# Fitting a minibinder to a lysine-rimmed helical surface

How does a small protein grip a surface that mixes flexible, charged lysines with nonpolar side chains and exposed backbone? Polar groups give up water when buried and need partners in return, while nonpolar patches need a matching shape. This site, on subunit B of bacterial aspartyl/glutamyl-tRNA(Asn/Gln) amidotransferase, poses both problems.

Target sequence: MAAAGAEPKMAANWVTMELAGALNKAGLGIEASPVSPQQLGGLLARIADSTISGKIAKQVFEAIWDGEGDADAIIEAKGLKQITDTAAIESIIDEIIGSNPKQVEQFRAGKEKLLGFFVGQVMKLTQGKANPGQVNELLRKKLAP

Starting 63-residue minibinder: SPEEEFLEDRALILAAAFLMADPNDPKLNEIIEALKNAKDMKELDRAEKEFMDHFLKYFGGYQ

Modelled complex:
Amino acid sequence: MAAAGAEPKMAANWVTMELAGALNKAGLGIEASPVSPQQLGGLLARIADSTISGKIAKQVFEAIWDGEGDADAIIEAKGLKQITDTAAIESIIDEIIGSNPKQVEQFRAGKEKLLGFFVGQVMKLTQGKANPGQVNELLRKKLAP
Amino acid sequence: SPEEEFLEDRALILAAAFLMADPNDPKLNEIIEALKNAKDMKELDRAEKEFMDHFLKYFGGYQ
């Protein structure tokens, strides 16, 4: 849980900075914020538990800012939940390995630059929803000789 | 041949980067251009490393 690579403090700092930037761009003080403390807390919780991260988290914040709802509602409505189930990601990687034997052989022989290719295949099959840290870790483990 | 291997590798890595392309991610667009403009294996390795570093930081992390 806490080993997800994102500390709750860092997640809170990101959310706070994103809000501050949006308020500044709009010329608003915090009292006029279209995003409530409850909405920020909900967004922070989904970042802290790895349901969303990085690019997706910014997308969710912008939707909250625009009045589209709370984080959980937006994530569900737009299908933005990341896949963090290790078994699901491993199954996808096994499919990629079975489908690309030439590239697997080349990578195992030392062609490290093909890691980017494999990452792309995983993200394609997960519609961008796979957790990047898990993808990198599991790809390297499964592709190791 | 080394030239064929280079062209094939670059094409595979470029295809991966294009699948993740996003107009709201200017850094990824810079990486795609670096991949397109890579002229040898050394430049391709550098661009792929930038792609992987960006992938781990931007899609999974906080910037």

All structures and binding outcomes here are computed predictions, not measurements. Each variant is made from and compared with the reference, the best design so far. Changes are always in the binder, and target residues are identified as such.

## L44G

The starting design has no dependable placement on the target, so the contacts of L44, in helix 3, are unknown. What does removing its side chain do?

Predicted binding is weaker, and the placement stays uncertain. Glycine may loosen the helix, but no contacts are available to explain the result.

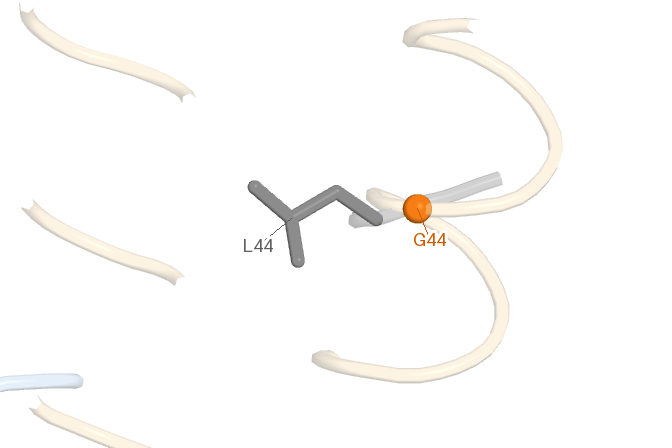
L44G, with the old binder overlaid on the new pose, the old side chain gray and the new residue orange; target residues, blue elsewhere, are too distant to draw. These views use one predicted model apiece and draw its polar contacts as dashes; only those that persist from model to model count as bonds in the text.

## E5Q+G60I

E5 in helix 1 and G60 in helix 3 also have no assignable partners yet. What if one loses its charge and the other gains a branched side chain?

The modelled interaction gets weaker. With the binder still unsettled, the cause is unclear.

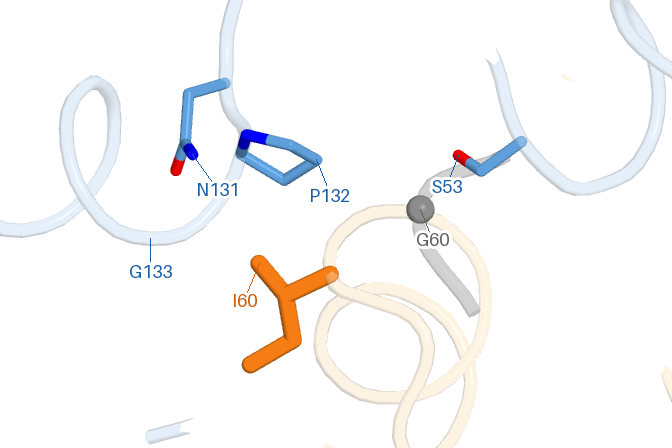
G60I beside target S53, N131, P132 and G133.

## D22Y

D22 lies in a loop, its contacts likewise unknown. How does an aromatic ring compare with the acid?

Predicted binding is reduced. Again, no reliable arrangement emerges to show why.

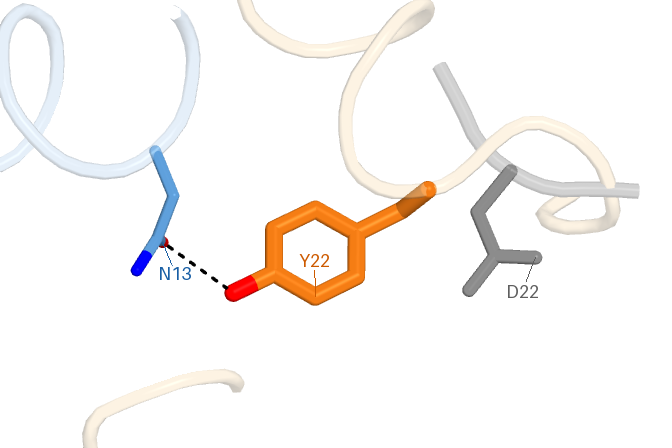
D22Y near target N13, with the old binder overlaid on the new pose.

## A16G

A16 sits in helix 1, with no known partner. Does deleting its methyl group matter?

Predicted binding is far stronger, and this variant becomes the reference. The binder now takes a defined position, with G16 grazing target G116, F117 and G120. Glycine usually costs helix stability, but here it probably lets two helices approach more closely than a methyl allows.

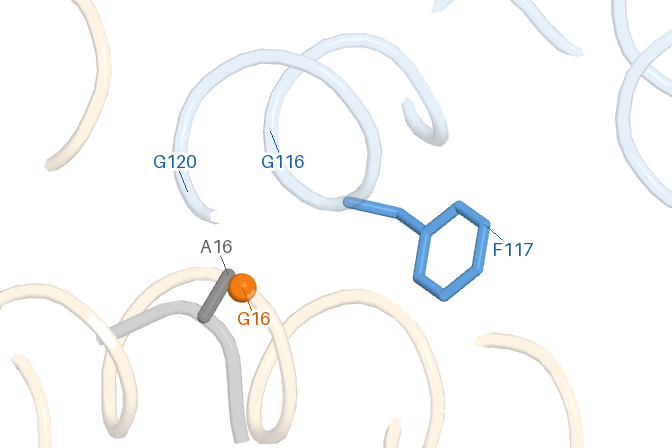
A16G facing target G116, F117 and G120.

## G16Q+M41D

G16 skims that glycine patch, while M41 in helix 3 rests against target K113. What happens with glutamine and aspartate in their places?

The pair is predicted to destabilize the complex greatly, leaving no reliable placement. Glutamine probably crowds the target helix, though M41D may contribute.

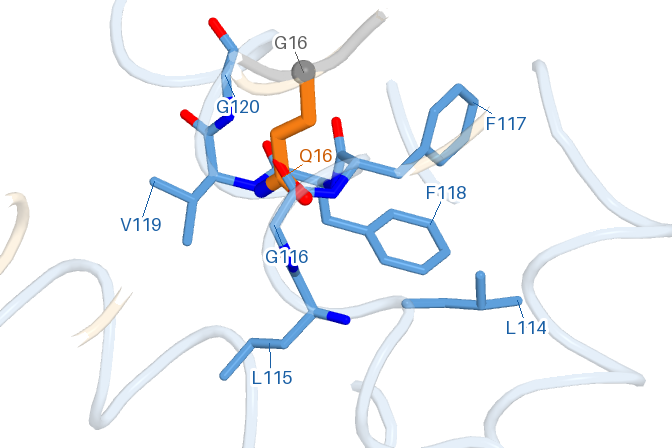
G16Q overlaid on the earlier pose, with target residues L114 through G120.

## E5D+M20S+M52I

E5 forms a salt bridge with target K111, M20 lies against target G120 and M123, and M52 meets target L115 and V119. How do two shorter side chains and a branched one fare?

The modelled interaction gets much weaker, and the binder's position becomes uncertain. Lost reach and nonpolar coverage are plausible causes, but no single change is isolated.

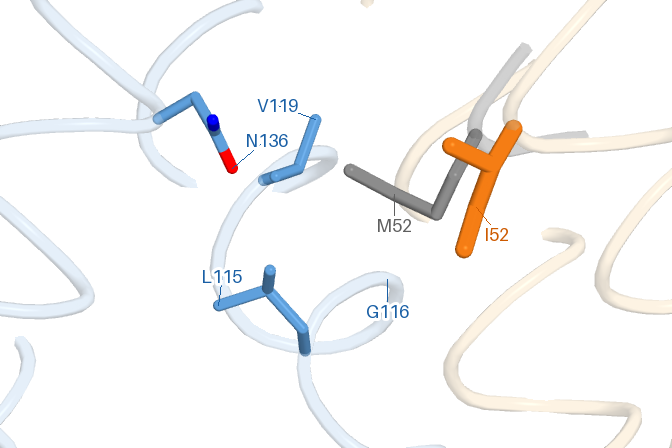
M52I overlaid on the earlier pose, with target L115, G116, V119 and N136.

## D45S

D45, in helix 3, pairs its charge with target K113. What does a neutral serine do there?

Predicted binding is essentially unchanged, so the reference stays. S45 only brushes the lysine, while binder D9 gains contact with target L114. The salt bridge seems dispensable, perhaps because water competes for both charges.

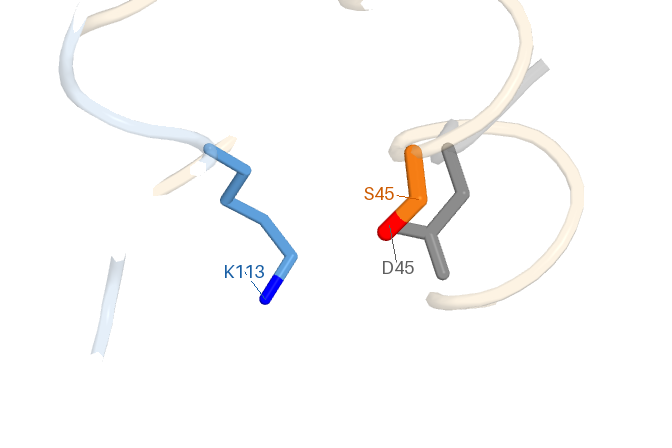
D45S beside target K113.

## L56D+G60D

Near the end of helix 3, L56 leans on target N136, and G60 lightly touches target S53 and P132. What if both become aspartate?

Predicted binding is sharply reduced, with no trustworthy arrangement of the complex. Burying charges beside these neutral partners may be costly, and aspartate also suits helices poorly.

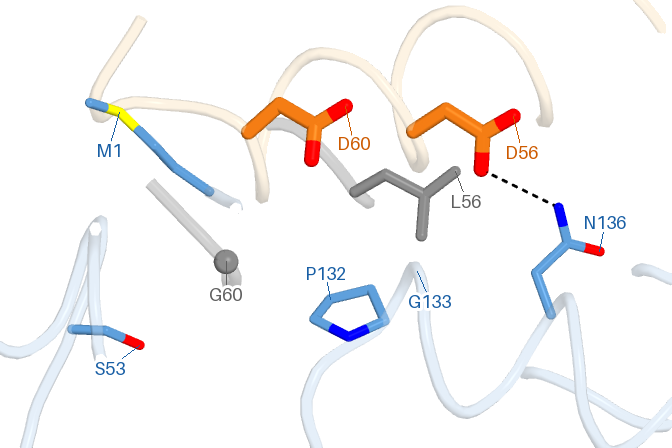
L56D+G60D with target M1, S53, P132, G133 and N136.

## E48Y+F59S

In helix 3, E48 touches target K113. F59 contacts target K55 and P132, and its backbone hydrogen-bonds to target S53. What follows from adding one ring and removing another?

Together the changes are predicted to stabilize the complex, and both are carried forward. Y48 lies against target K113 and G116, hydrogen-bonding to the latter's backbone, while S59 keeps only target P132. Binder M20 shifts from target M123 toward G116 and V119, and binder D22 loses a salt bridge with target K55. The gain may reflect this broader resettling; neither change can be credited alone.

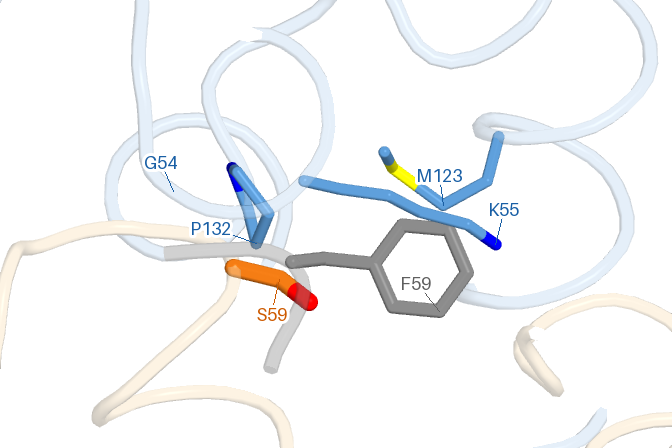
F59S with target G54, K55, M123 and P132.

## A17V+F18E+S59W

A17 and F18, in helix 1, have no steady partners, and S59 touches target P132. How do valine, glutamate and tryptophan compare?

Predicted binding is improved, making this the reference. V17 reaches target G116, W59 covers target K55 and M123, and E18 makes no lasting contact. Binder M20 regains target M123 and binder D22 its salt bridge, while Y48 loses its hydrogen bond to target G116 and settles against target E112. Added nonpolar contact is a likely benefit, though the three effects cannot be separated.

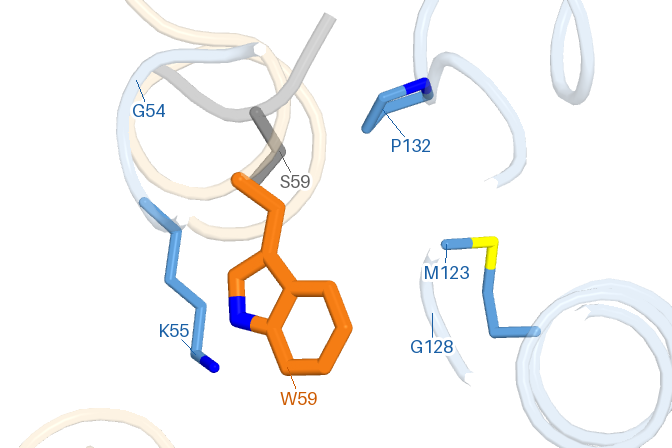
S59W with target G54, K55, M123, G128 and P132.

## D9W+A15F+M20Q

Along helix 1, D9 forms a salt bridge with target K111, A15 grazes target F117, and M20 covers target G120 and M123. What do two aromatics and an amide do here?

Predicted binding is far weaker. The binder moves elsewhere: W9 meets a patch including target L19, I30 and L40, F15 contacts target P8, K9 and A12, and Q20 brushes target N13. The altered face presumably no longer matches the original site.

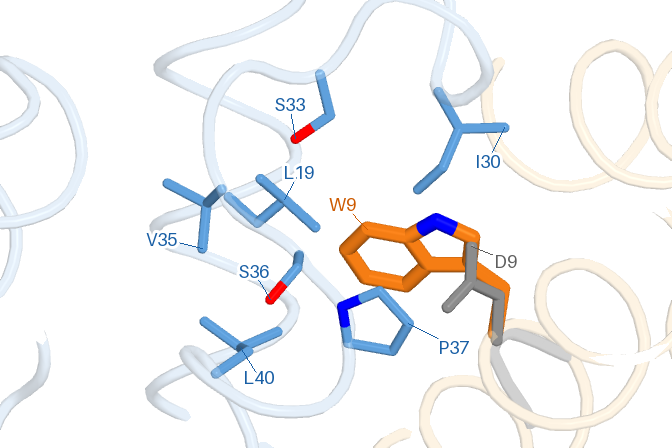
D9W near target L19, I30, V35, P37 and L40, with the old binder overlaid on the new pose.

## I13Y+G16W

I13 rests on target K113, a helical turn from where G16 faces target G116, F117 and G120. What if both become aromatic?

The modelled interaction gets far weaker, and no definite placement survives. Tryptophan probably cannot fit between the helices; tyrosine's share is unknown.

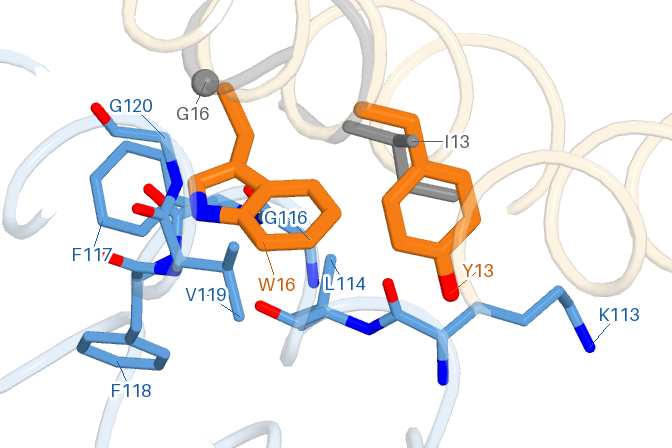
I13Y+G16W overlaid on the earlier pose, near target K113, G116, F117 and G120.

## I13D+G16S+F51H

I13 and G16 have those same partners, and F51 in helix 3 contacts target V119. How does a more polar trio fare?

Predicted binding is greatly reduced, and the binder cannot be placed reliably. Even serine may be too large at position 16, as alanine seems to be, although losing two nonpolar side chains could also explain it.

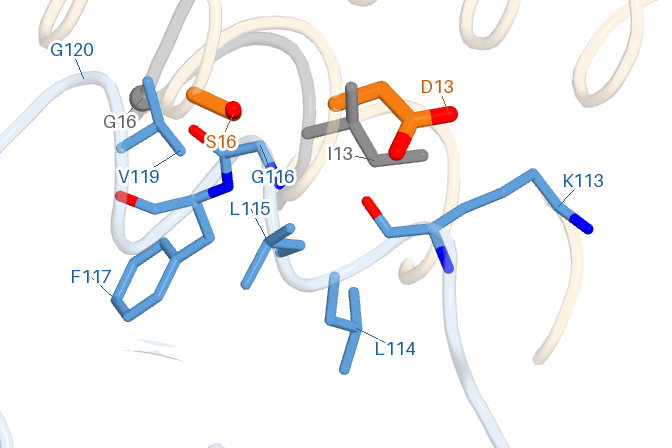
I13D+G16S overlaid on the earlier pose, near target K113, G116, F117 and G120.

## L56V

L56 sits against target N136. Does shortening it to valine matter?

Predicted binding is about the same, and leucine stays. V56 keeps that contact, and binder Y62 picks up target A11. Either nonpolar side chain apparently has enough reach.

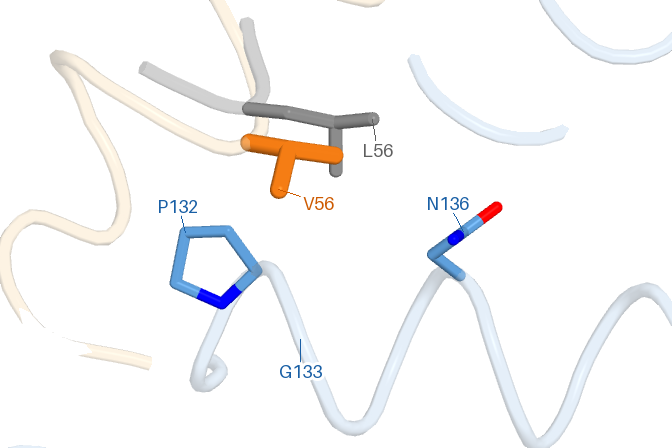
L56V with target P132, G133 and N136.

## E8K+D22N+L56P

E8 makes a salt bridge with target K102 and a hydrogen bond to target Q106. D22 pairs with target K55, and L56 touches target N136. What comes of reversing one charge, removing another and introducing proline?

The combination is predicted to destabilize the complex severely, leaving its geometry uncertain. Repulsion between lysines, lost salt bridges and a distorted helix 3 could each contribute.

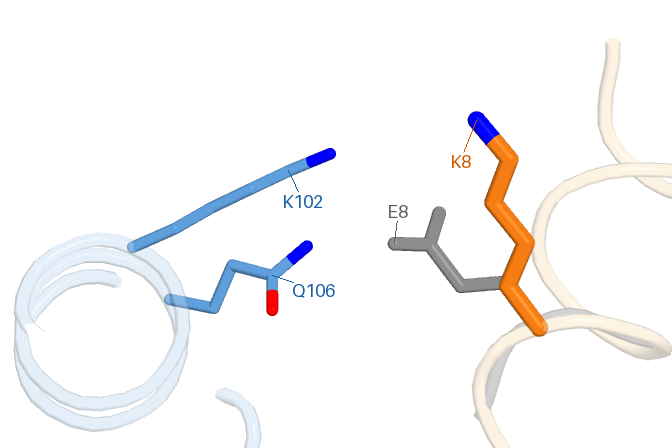
E8K overlaid on the earlier pose, with target K102 and Q106.

## P26E+Y48E

P26, in helix 2, has no steady partner, whereas Y48 hydrogen-bonds to target E112 and lies against it and target K113. What if both become glutamate?

Predicted binding is effectively unchanged, and neither change is kept. E26 makes no lasting contact, and E48 touches only target K113. Small adjustments may compensate: binder I13, F51 and M52 gain contacts as V17 and D45 lose some.

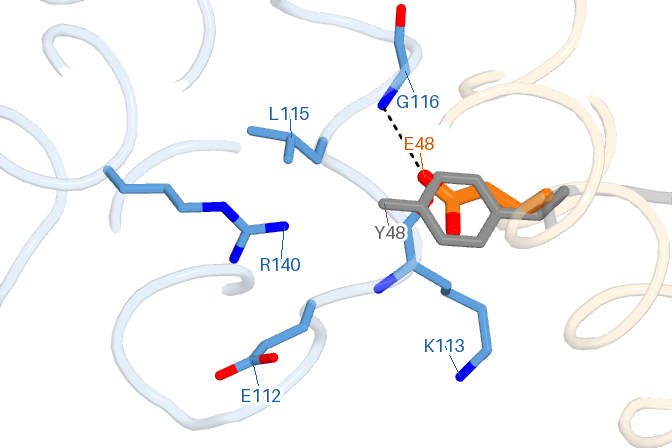
Y48E with target E112, K113, L115, G116 and R140.

## Y48F

Y48 hydrogen-bonds to both the side chain and backbone of target E112. What happens without its hydroxyl?

Predicted binding holds about level, so the reference stands. F48 contacts only target K113, and binder I13 gains target L114. The hydrogen bonds seem to add little, perhaps because they merely replace bonds to water.

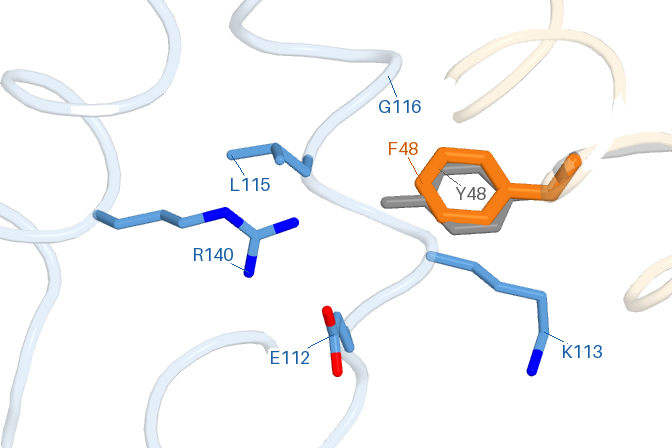
Y48F with target E112, K113, L115, G116 and R140.

## V17L+D45Y+Y58T

V17 touches target G116, and D45 pairs with target K113. Y58, in helix 3, lies along target K55, their backbones hydrogen-bonded. What if the first two grow and the third shrinks?

The modelled interaction gets weaker. L17 and Y45 keep their partners, minus the salt bridge, but T58 only skims target G54 and K55. Binder F51 and M52 lose target V119 and L115, respectively. Since D45S gives up the same bridge harmlessly, disturbed packing is the likelier cause.

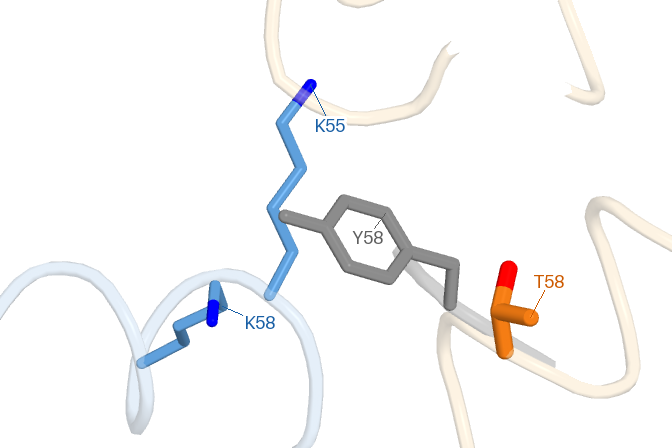
Y58T beside target K55 and K58.

## The resulting design

The best design overall carries A16G+A17V+F18E+E48Y+F59W, and its predicted binding is far stronger than the start's.

Final sequence: SPEEEFLEDRALILAGVELMADPNDPKLNEIIEALKNAKDMKELDRAYKEFMDHFLKYWGGYQ

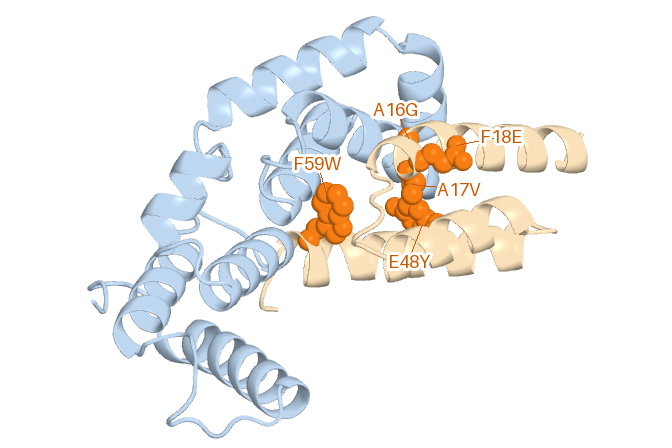
The whole final complex, with the target pale blue, the binder pale orange and side chains that differ from the start as orange spheres.

## What this target wants from a binder

The predictions most clearly favor glycine at binder position 16, opposite target G116 and G120. Around it, nonpolar L12, I13, V17, L19 and M20 cover the target helix, while F51, M52 and F55 meet target L115, V119 and M123. Aromatic Y58 and W59 against target K55 also appear favorable, though neither is tested alone.

At the rim, the preferred model pairs binder acids with target lysines: E5 and D9 with K111, E8 with K102, and D22 with K55. There is latitude elsewhere, since position 45 tolerates serine, 48 phenylalanine or glutamate, and 56 valine.

The predictions argue against any side chain at position 16. Less certainly, because the changes come in combinations, they disfavor polar replacements at 13, 20 and 51, loss of the acids at 8, 9 and 22, and aspartate or proline at 56.